# Fitting a minibinder to the acidic loops of protein kinase C gamma

The site on protein kinase C gamma posed an awkward chemical problem: its loops are crowded with carboxylates, interspersed with basic and nonpolar side chains. Charged groups are comfortable in water, and a binder has to repay the cost of taking that water away. The structures and changes in binding described here were all computed, and none was measured.

Target sequence: MTKGTLKVTVGEAHNLRDTDGILNKGDPYVKLILDKNNTQTTKVIKGDLNPKFNETFSFNIDGQKHLEVEVWDEDPLRDDWIGKAEVHLSKVFSEGHVKETIKLKHKLVLNAGDLVLELDFTSA

Starting 79-residue minibinder: QNNYPNRKLTPRSRRLQKRYKPSMRDLKEQLQANGAPEQQVMQALYEALDIAEAAGPGQEQQVKQQIRQLMQRVIRAHQ

At the outset, binder helix 1 presented basic side chains to the target's aspartates, while helix 2 rested against target Pro76 and Leu77. Each step made substitutions in the parent sequence, the best binder up to that point, and was compared with it.

## Step 1: M24F, E29K, L45M

M24F, E29K and L45M together left the ranking essentially unchanged, and the parent sequence was kept. Binder Phe24 in helix 1 and Met45 in helix 2 covered target Pro76 and Leu77, as their predecessors had. Binder Glu29 lost its salt bridge to target Lys46 on becoming lysine, suggesting that this pair was dispensable.

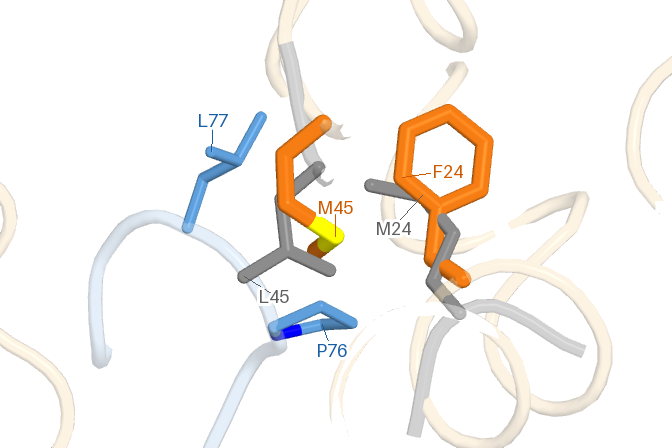
M24F and L45M beside target Pro76 and Leu77, with old side chains gray, new ones orange and target residues blue. Here and below, any dashes link polar atoms that lie close in one sampled model; the discussion ignores those that don't recur across predictions.

## Step 2: Q17R

Q17R increased predicted affinity and was carried forward. The glutamine in helix 1 had hydrogen-bonded to the backbone of target Leu77 and Arg78. Arginine kept the bond to Arg78 and added salt bridges to target Asp75 and Asp80. Placing a positive charge between these carboxylates probably outweighed the backbone hydrogen bonds lost here and at binder Asn2 and Tyr4.

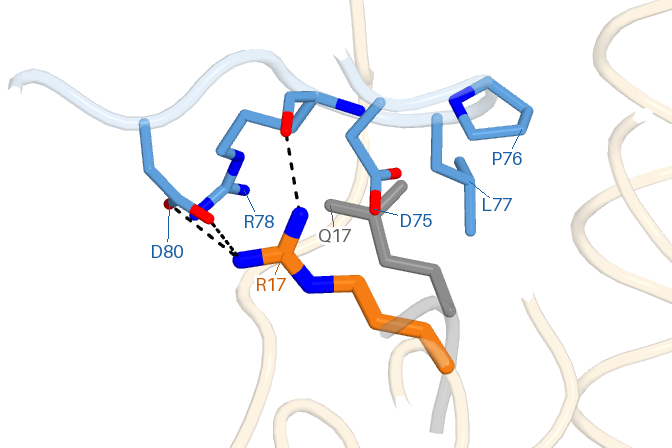
Q17R with target Asp75, Leu77, Arg78 and Asp80.

## Step 3: L9R, K21R, M42Q

With L9R, K21R and M42Q, the design ranked higher and became the parent sequence. In helix 1, binder Arg21 retained the lysine's salt bridges to target Asp27 and Asp73 and exchanged Asp20 for Asp75; a broad guanidinium group is well suited to clustered carboxylates. Binder Arg9, in a loop, lay against target Arg78 despite their like charges, and Gln42 in helix 2 largely gave up methionine's contact with target Leu77. The binder also shifted position, so no one substitution could be credited.

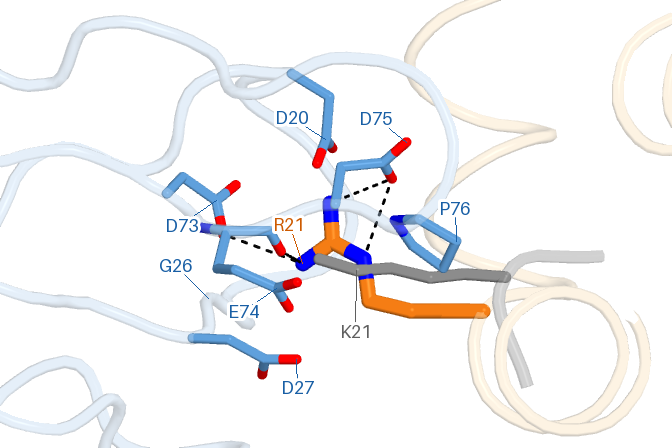
K21R with target Asp20, Asp27, Asp73, Glu74 and Asp75.

## Step 4: M24I

M24I made no appreciable difference to predicted affinity and was not adopted. The isoleucine reached target Leu77 as well as Pro76, which methionine already touched. Extra nonpolar contact here apparently bought little.

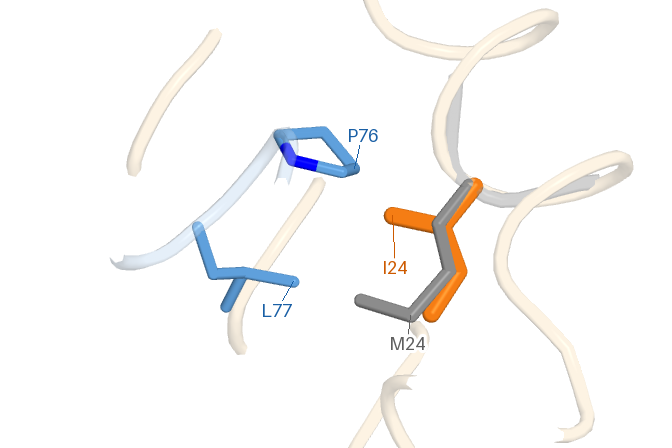
M24I beside target Pro76 and Leu77.

## Step 5: R15A, R19I

The calculation favored R15A with R19I, and both entered the parent sequence. In helix 1, binder Arg15 had rested on target Asp20 and Ile22, while Arg19 only grazed target Leu23. Alanine now sat against Asp20 and Leu23, isoleucine met Leu23, and binder Lys18 settled against target Leu23 and Lys25. Nonpolar neighbors plausibly suited that leucine better than arginines did, even though binder Arg14 lost its salt bridge to target Asp80.

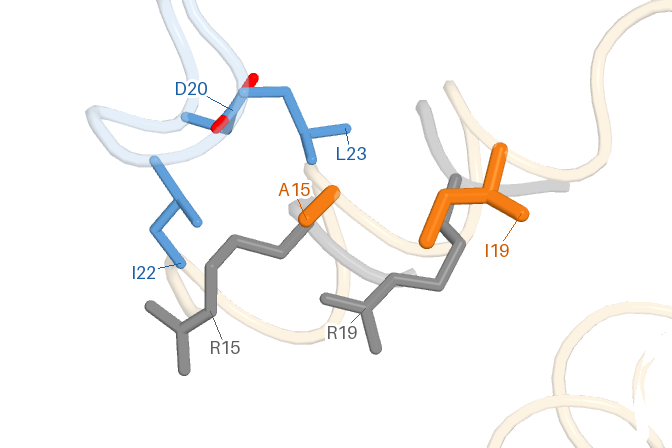
R15A and R19I near target Asp20, Ile22 and Leu23.

## Step 6: N6P, A36L

N6P combined with A36L ranked lower and was discarded. Neither binder loop position had a lasting target contact before or after. Binder Tyr4 came away from target Leu77 and Arg78, perhaps because proline restricted the nearby backbone, but the contacts offered no firm explanation.

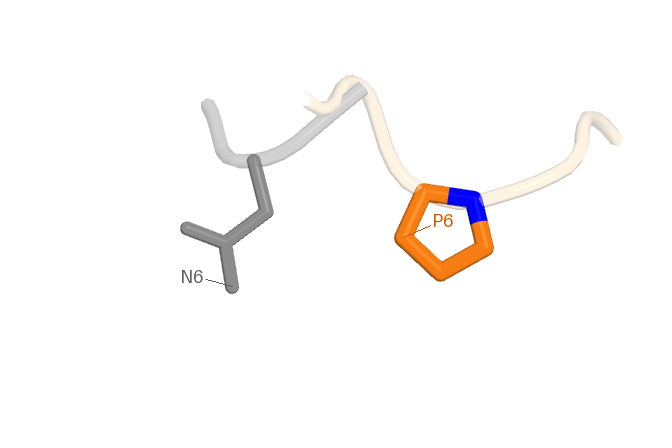
N6P, with the old binder superposed on the new pose and no target residue near enough to show.

## Step 7: A15L, K18I, K28N

Predicted affinity decreased sharply with A15L, K18I and K28N, so the parent sequence stayed. The variant could not be placed reliably on the target, leaving only the old contacts to reason from. Binder Lys18 had formed salt bridges to target Asp18, Asp20 and Asp73, which isoleucine cannot make. Leucine may also have crowded position 15, and asparagine may have been too short to reproduce binder Lys28's hydrogen bond to the backbone of target Pro76.

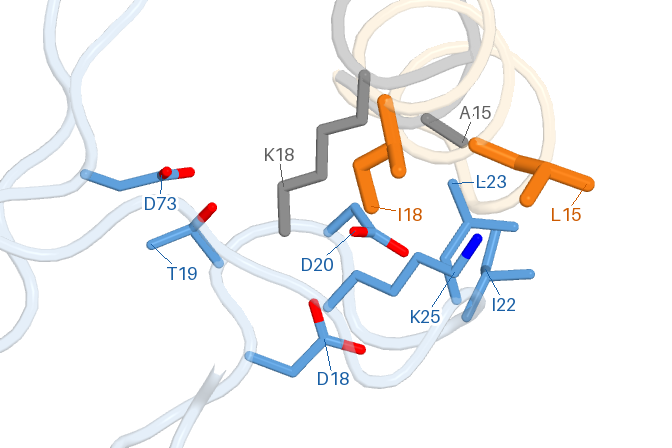
K18I and A15L overlaid on the parent's pose, with target Asp18, Asp20, Leu23 and Asp73.

## Step 8: R21H, K28W, L45I

R21H, K28W and L45I were strongly disfavored by the calculation and dropped. No dependable binding arrangement emerged. Histidine, shorter and mostly neutral, was unlikely to replace binder Arg21 among target Asp27, Asp73 and Asp75. The other substitutions altered the packing around target Pro76 and could have contributed.

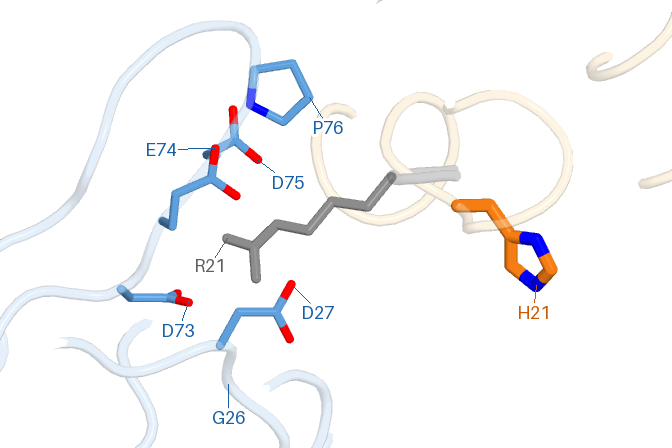
R21H overlaid on the parent's pose, with target Asp27, Asp73, Glu74 and Asp75.

## Step 9: R12H, K18Q, K28F

The variant carrying R12H, K18Q and K28F ranked far lower and was set aside. Its position on the target was uncertain. Binder Arg12 had only brushed target Ile22, making the lysines likelier causes. Glutamine at 18 could offer hydrogen bonds but no charge, and phenylalanine at 28 had no side-chain donor for the target backbone.

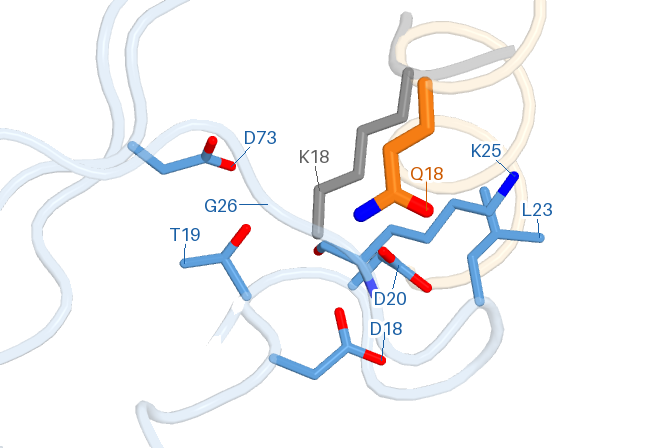
K18Q overlaid on the parent's pose, with target Asp18, Thr19, Asp20 and Asp73.

## Step 10: A15G, R25K, K28E

A15G, R25K and K28E brought a large decrease in predicted affinity and were not kept. The modelled complex was unreliable. Glycine tends to loosen a helix, lysine might not span target Asp27 and Glu74 as binder Arg25 had, and glutamate at 28 turned a donor into a negative charge near an acidic surface. Any of these could have mattered.

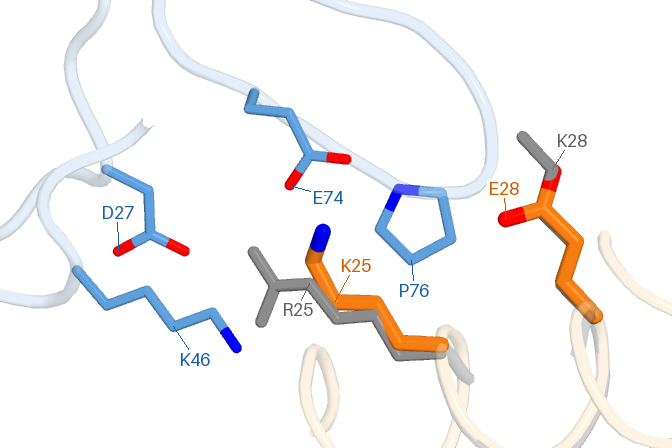
R25K and K28E overlaid on the parent's pose, with target Asp27, Lys46, Glu74 and Pro76.

## Step 11: R17Y, K18L, R21F

The calculation heavily disfavored R17Y, K18L and R21F, and the parent sequence stood. No convincing placement was found. These substitutions stripped the charge from the middle of binder helix 1, and large uncharged side chains would presumably have covered the target's aspartates without compensating them for lost water.

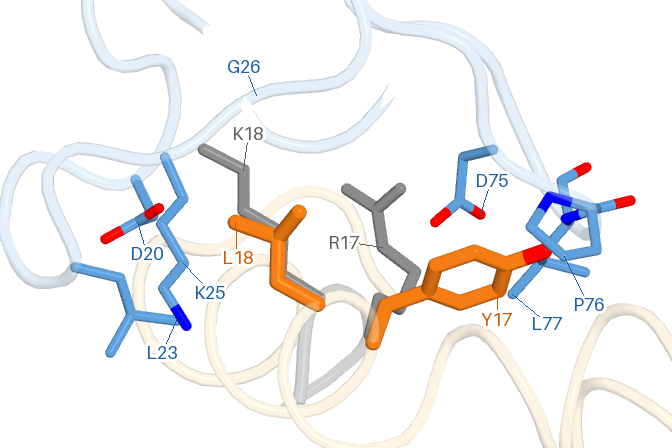
K18L and R17Y overlaid on the parent's pose, with target Asp20, Leu23, Asp75 and Leu77.

## Step 12: R25P

R25P alone ranked much lower and was rejected. The binder no longer had a well-defined place on the target. Proline removed the side chain that had paired with target Asp27 and Glu74, and it lacks the amide hydrogen a helix needs. Lost salt bridges and a distorted helix 1 were both plausible causes.

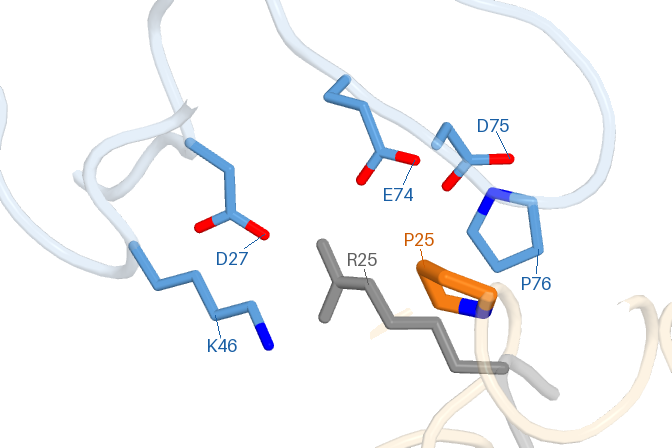
R25P overlaid on the parent's pose, with target Asp27, Lys46, Glu74 and Pro76.

## Step 13: R14E, R17M, K18E

After R14E, R17M and K18E, predicted affinity decreased steeply, and the variant was abandoned. It had no trustworthy bound arrangement. Methionine could not maintain binder Arg17's salt bridges, and both glutamates replaced basic residues that had touched target Asp20, probably turning attraction into repulsion.

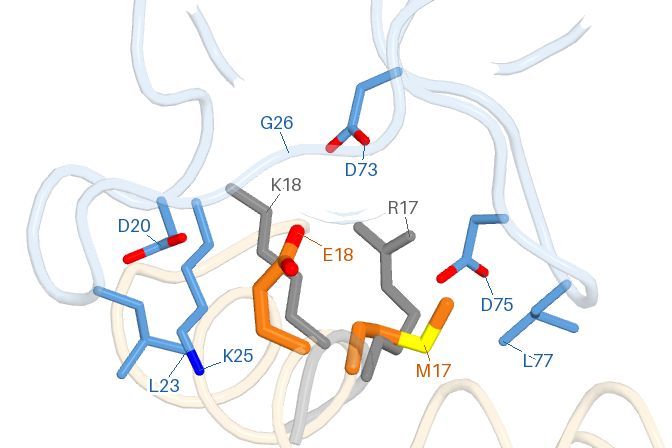
K18E and R17M overlaid on the parent's pose, with target Asp20, Asp73, Asp75 and Leu77.

## Step 14: R68Q

R68Q ranked level with the parent sequence, which was retained. Neither side chain at this helix 3 position engaged the target consistently, so positive charge seemed to matter little away from the site. Binder Tyr4 again left target Leu77 and Arg78, this time without a penalty, weakening that explanation for step 6.

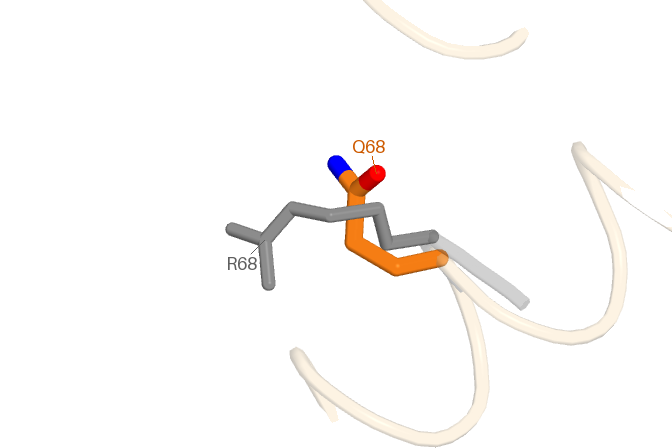
R68Q, with no target residue near enough to show.

## Step 15: Y46L

Predicted affinity held about steady with Y46L, which was not taken forward. From helix 2, leucine leaned on target Leu77 as tyrosine had. This contact appeared to need neither the ring nor its hydroxyl.

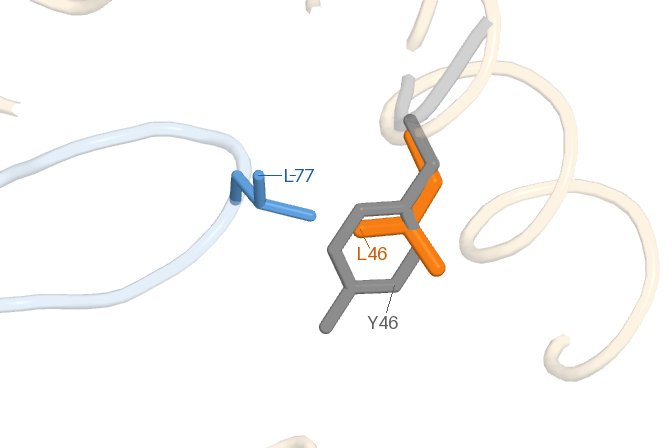
Y46L beside target Leu77.

## Step 16: Y4F, M24N, D26E

Y4F, M24N and D26E increased predicted affinity, giving a new parent sequence. Binder Phe4, in the N-terminal loop, kept tyrosine's contacts with target Leu77 and Arg78. In helix 1, Asn24 touched target Pro76 as methionine had, and position 26 remained clear of the target. These unchanged contacts did not explain the gain.

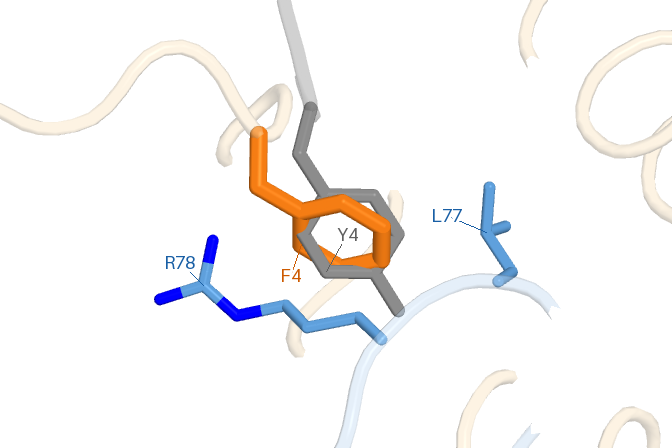
Y4F beside target Leu77 and Arg78.

## Step 17: R14Y, R17H, L45P

R14Y, R17H and L45P ranked far below the parent sequence and were discarded. The calculation could not settle on a complex. Histidine probably forfeited binder Arg17's salt bridges to target Asp75 and Asp80, tyrosine removed a charge beside target Asp20, and proline could have disrupted helix 2 where it met target Pro76 and Leu77.

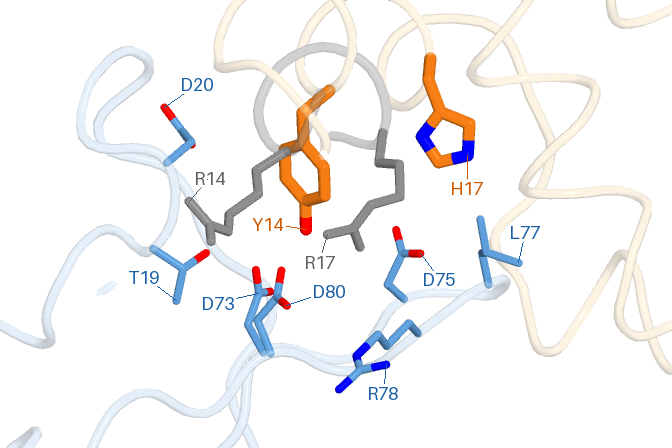
R17H and R14Y overlaid on the parent's pose, with target Asp20, Asp75, Arg78 and Asp80.

## Step 18: N6P, A15R, A55P

The combination of N6P, A15R and A55P was strongly disfavored and went no further. Its binding geometry was unresolved. Arginine may have disturbed alanine's close fit against target Asp20 and Leu23, although earlier designs had accommodated it. The prolines replaced loop residues without steady target contacts and might have acted through the binder's shape.

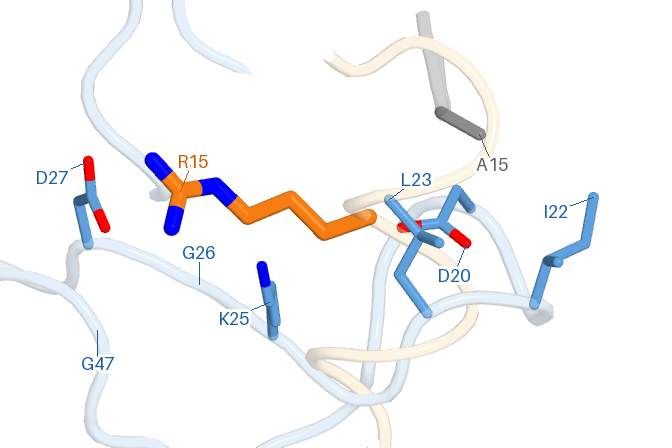
A15R overlaid on the parent's pose, with target Asp20, Ile22 and Leu23.

## Step 19: A15R, R21K, N24L

With A15R, R21K and N24L, predicted affinity decreased greatly, and the parent sequence remained. Binder Arg15 made no lasting contact where alanine had met target Asp20 and Leu23. Binder Lys21 paired with target Asp20 in place of Asp75, and Leu24 still touched target Pro76. Binder Lys18 lost target Asp18 and Thr19 while gaining Asp80. The reversions at 15 and 21 may have rearranged the charge network unfavorably, but neither was tested alone.

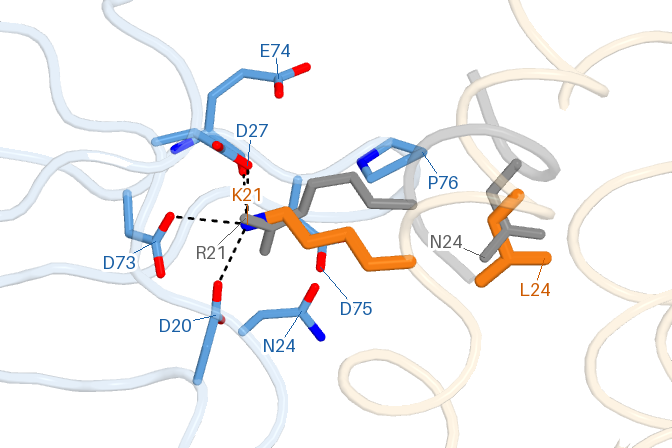
R21K and N24L with target Asp20, Asp27, Asp73, Asp75 and Pro76.

## What the predictions favor at this site

The best design came from step 16. It ranked far higher than the start, had a confidently predicted interface, and carried Y4F, L9R, R15A, Q17R, R19I, K21R, M24N, D26E and M42Q.

Final sequence: QNNFPNRKRTPRSRALRKIYRPSNRELKEQLQANGAPEQQVQQALYEALDIAEAAGPGQEQQVKQQIRQLMQRVIRAHQ

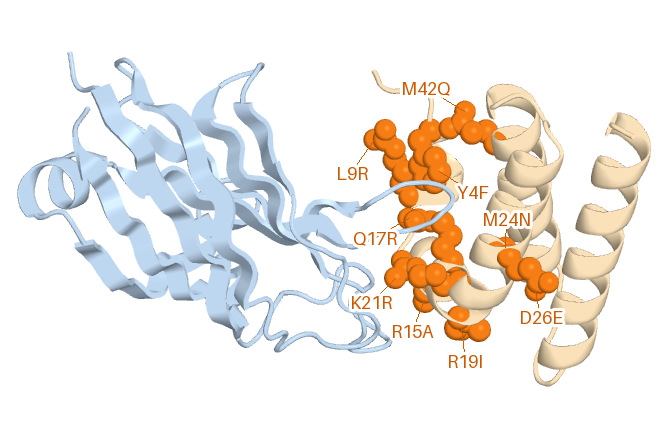
The final complex, with the target pale blue, the binder pale orange and side chains that differ from the start as orange spheres.

The predictions favored a row of long, basic side chains on an intact helix 1. Binder Arg17 paired with target Asp75 and Asp80; Lys18 with Asp18, Asp20 and Asp73; Arg21 with Asp27, Asp73 and Asp75; and Arg25 with Asp27 and Glu74. Binder Lys28 added a hydrogen bond to the backbone of target Pro76. Only positions 17 and 25 in this row were tested singly, so the case for the others rested on contacts and combined substitutions.

Around these charges, the calculation preferred nonpolar packing: a small alanine at binder position 15 with isoleucine at 19 against target Leu23, and hydrophobic residues at 4, 45 and 46 around target Leu77. Position 46 accepted leucine as readily as tyrosine, and 24 tolerated both polar and nonpolar side chains.

The predictions argued against neutral or acidic replacements in the basic row, against proline in the contacting helices and, more tentatively, against adding bulk at position 15 or reducing it to glycine.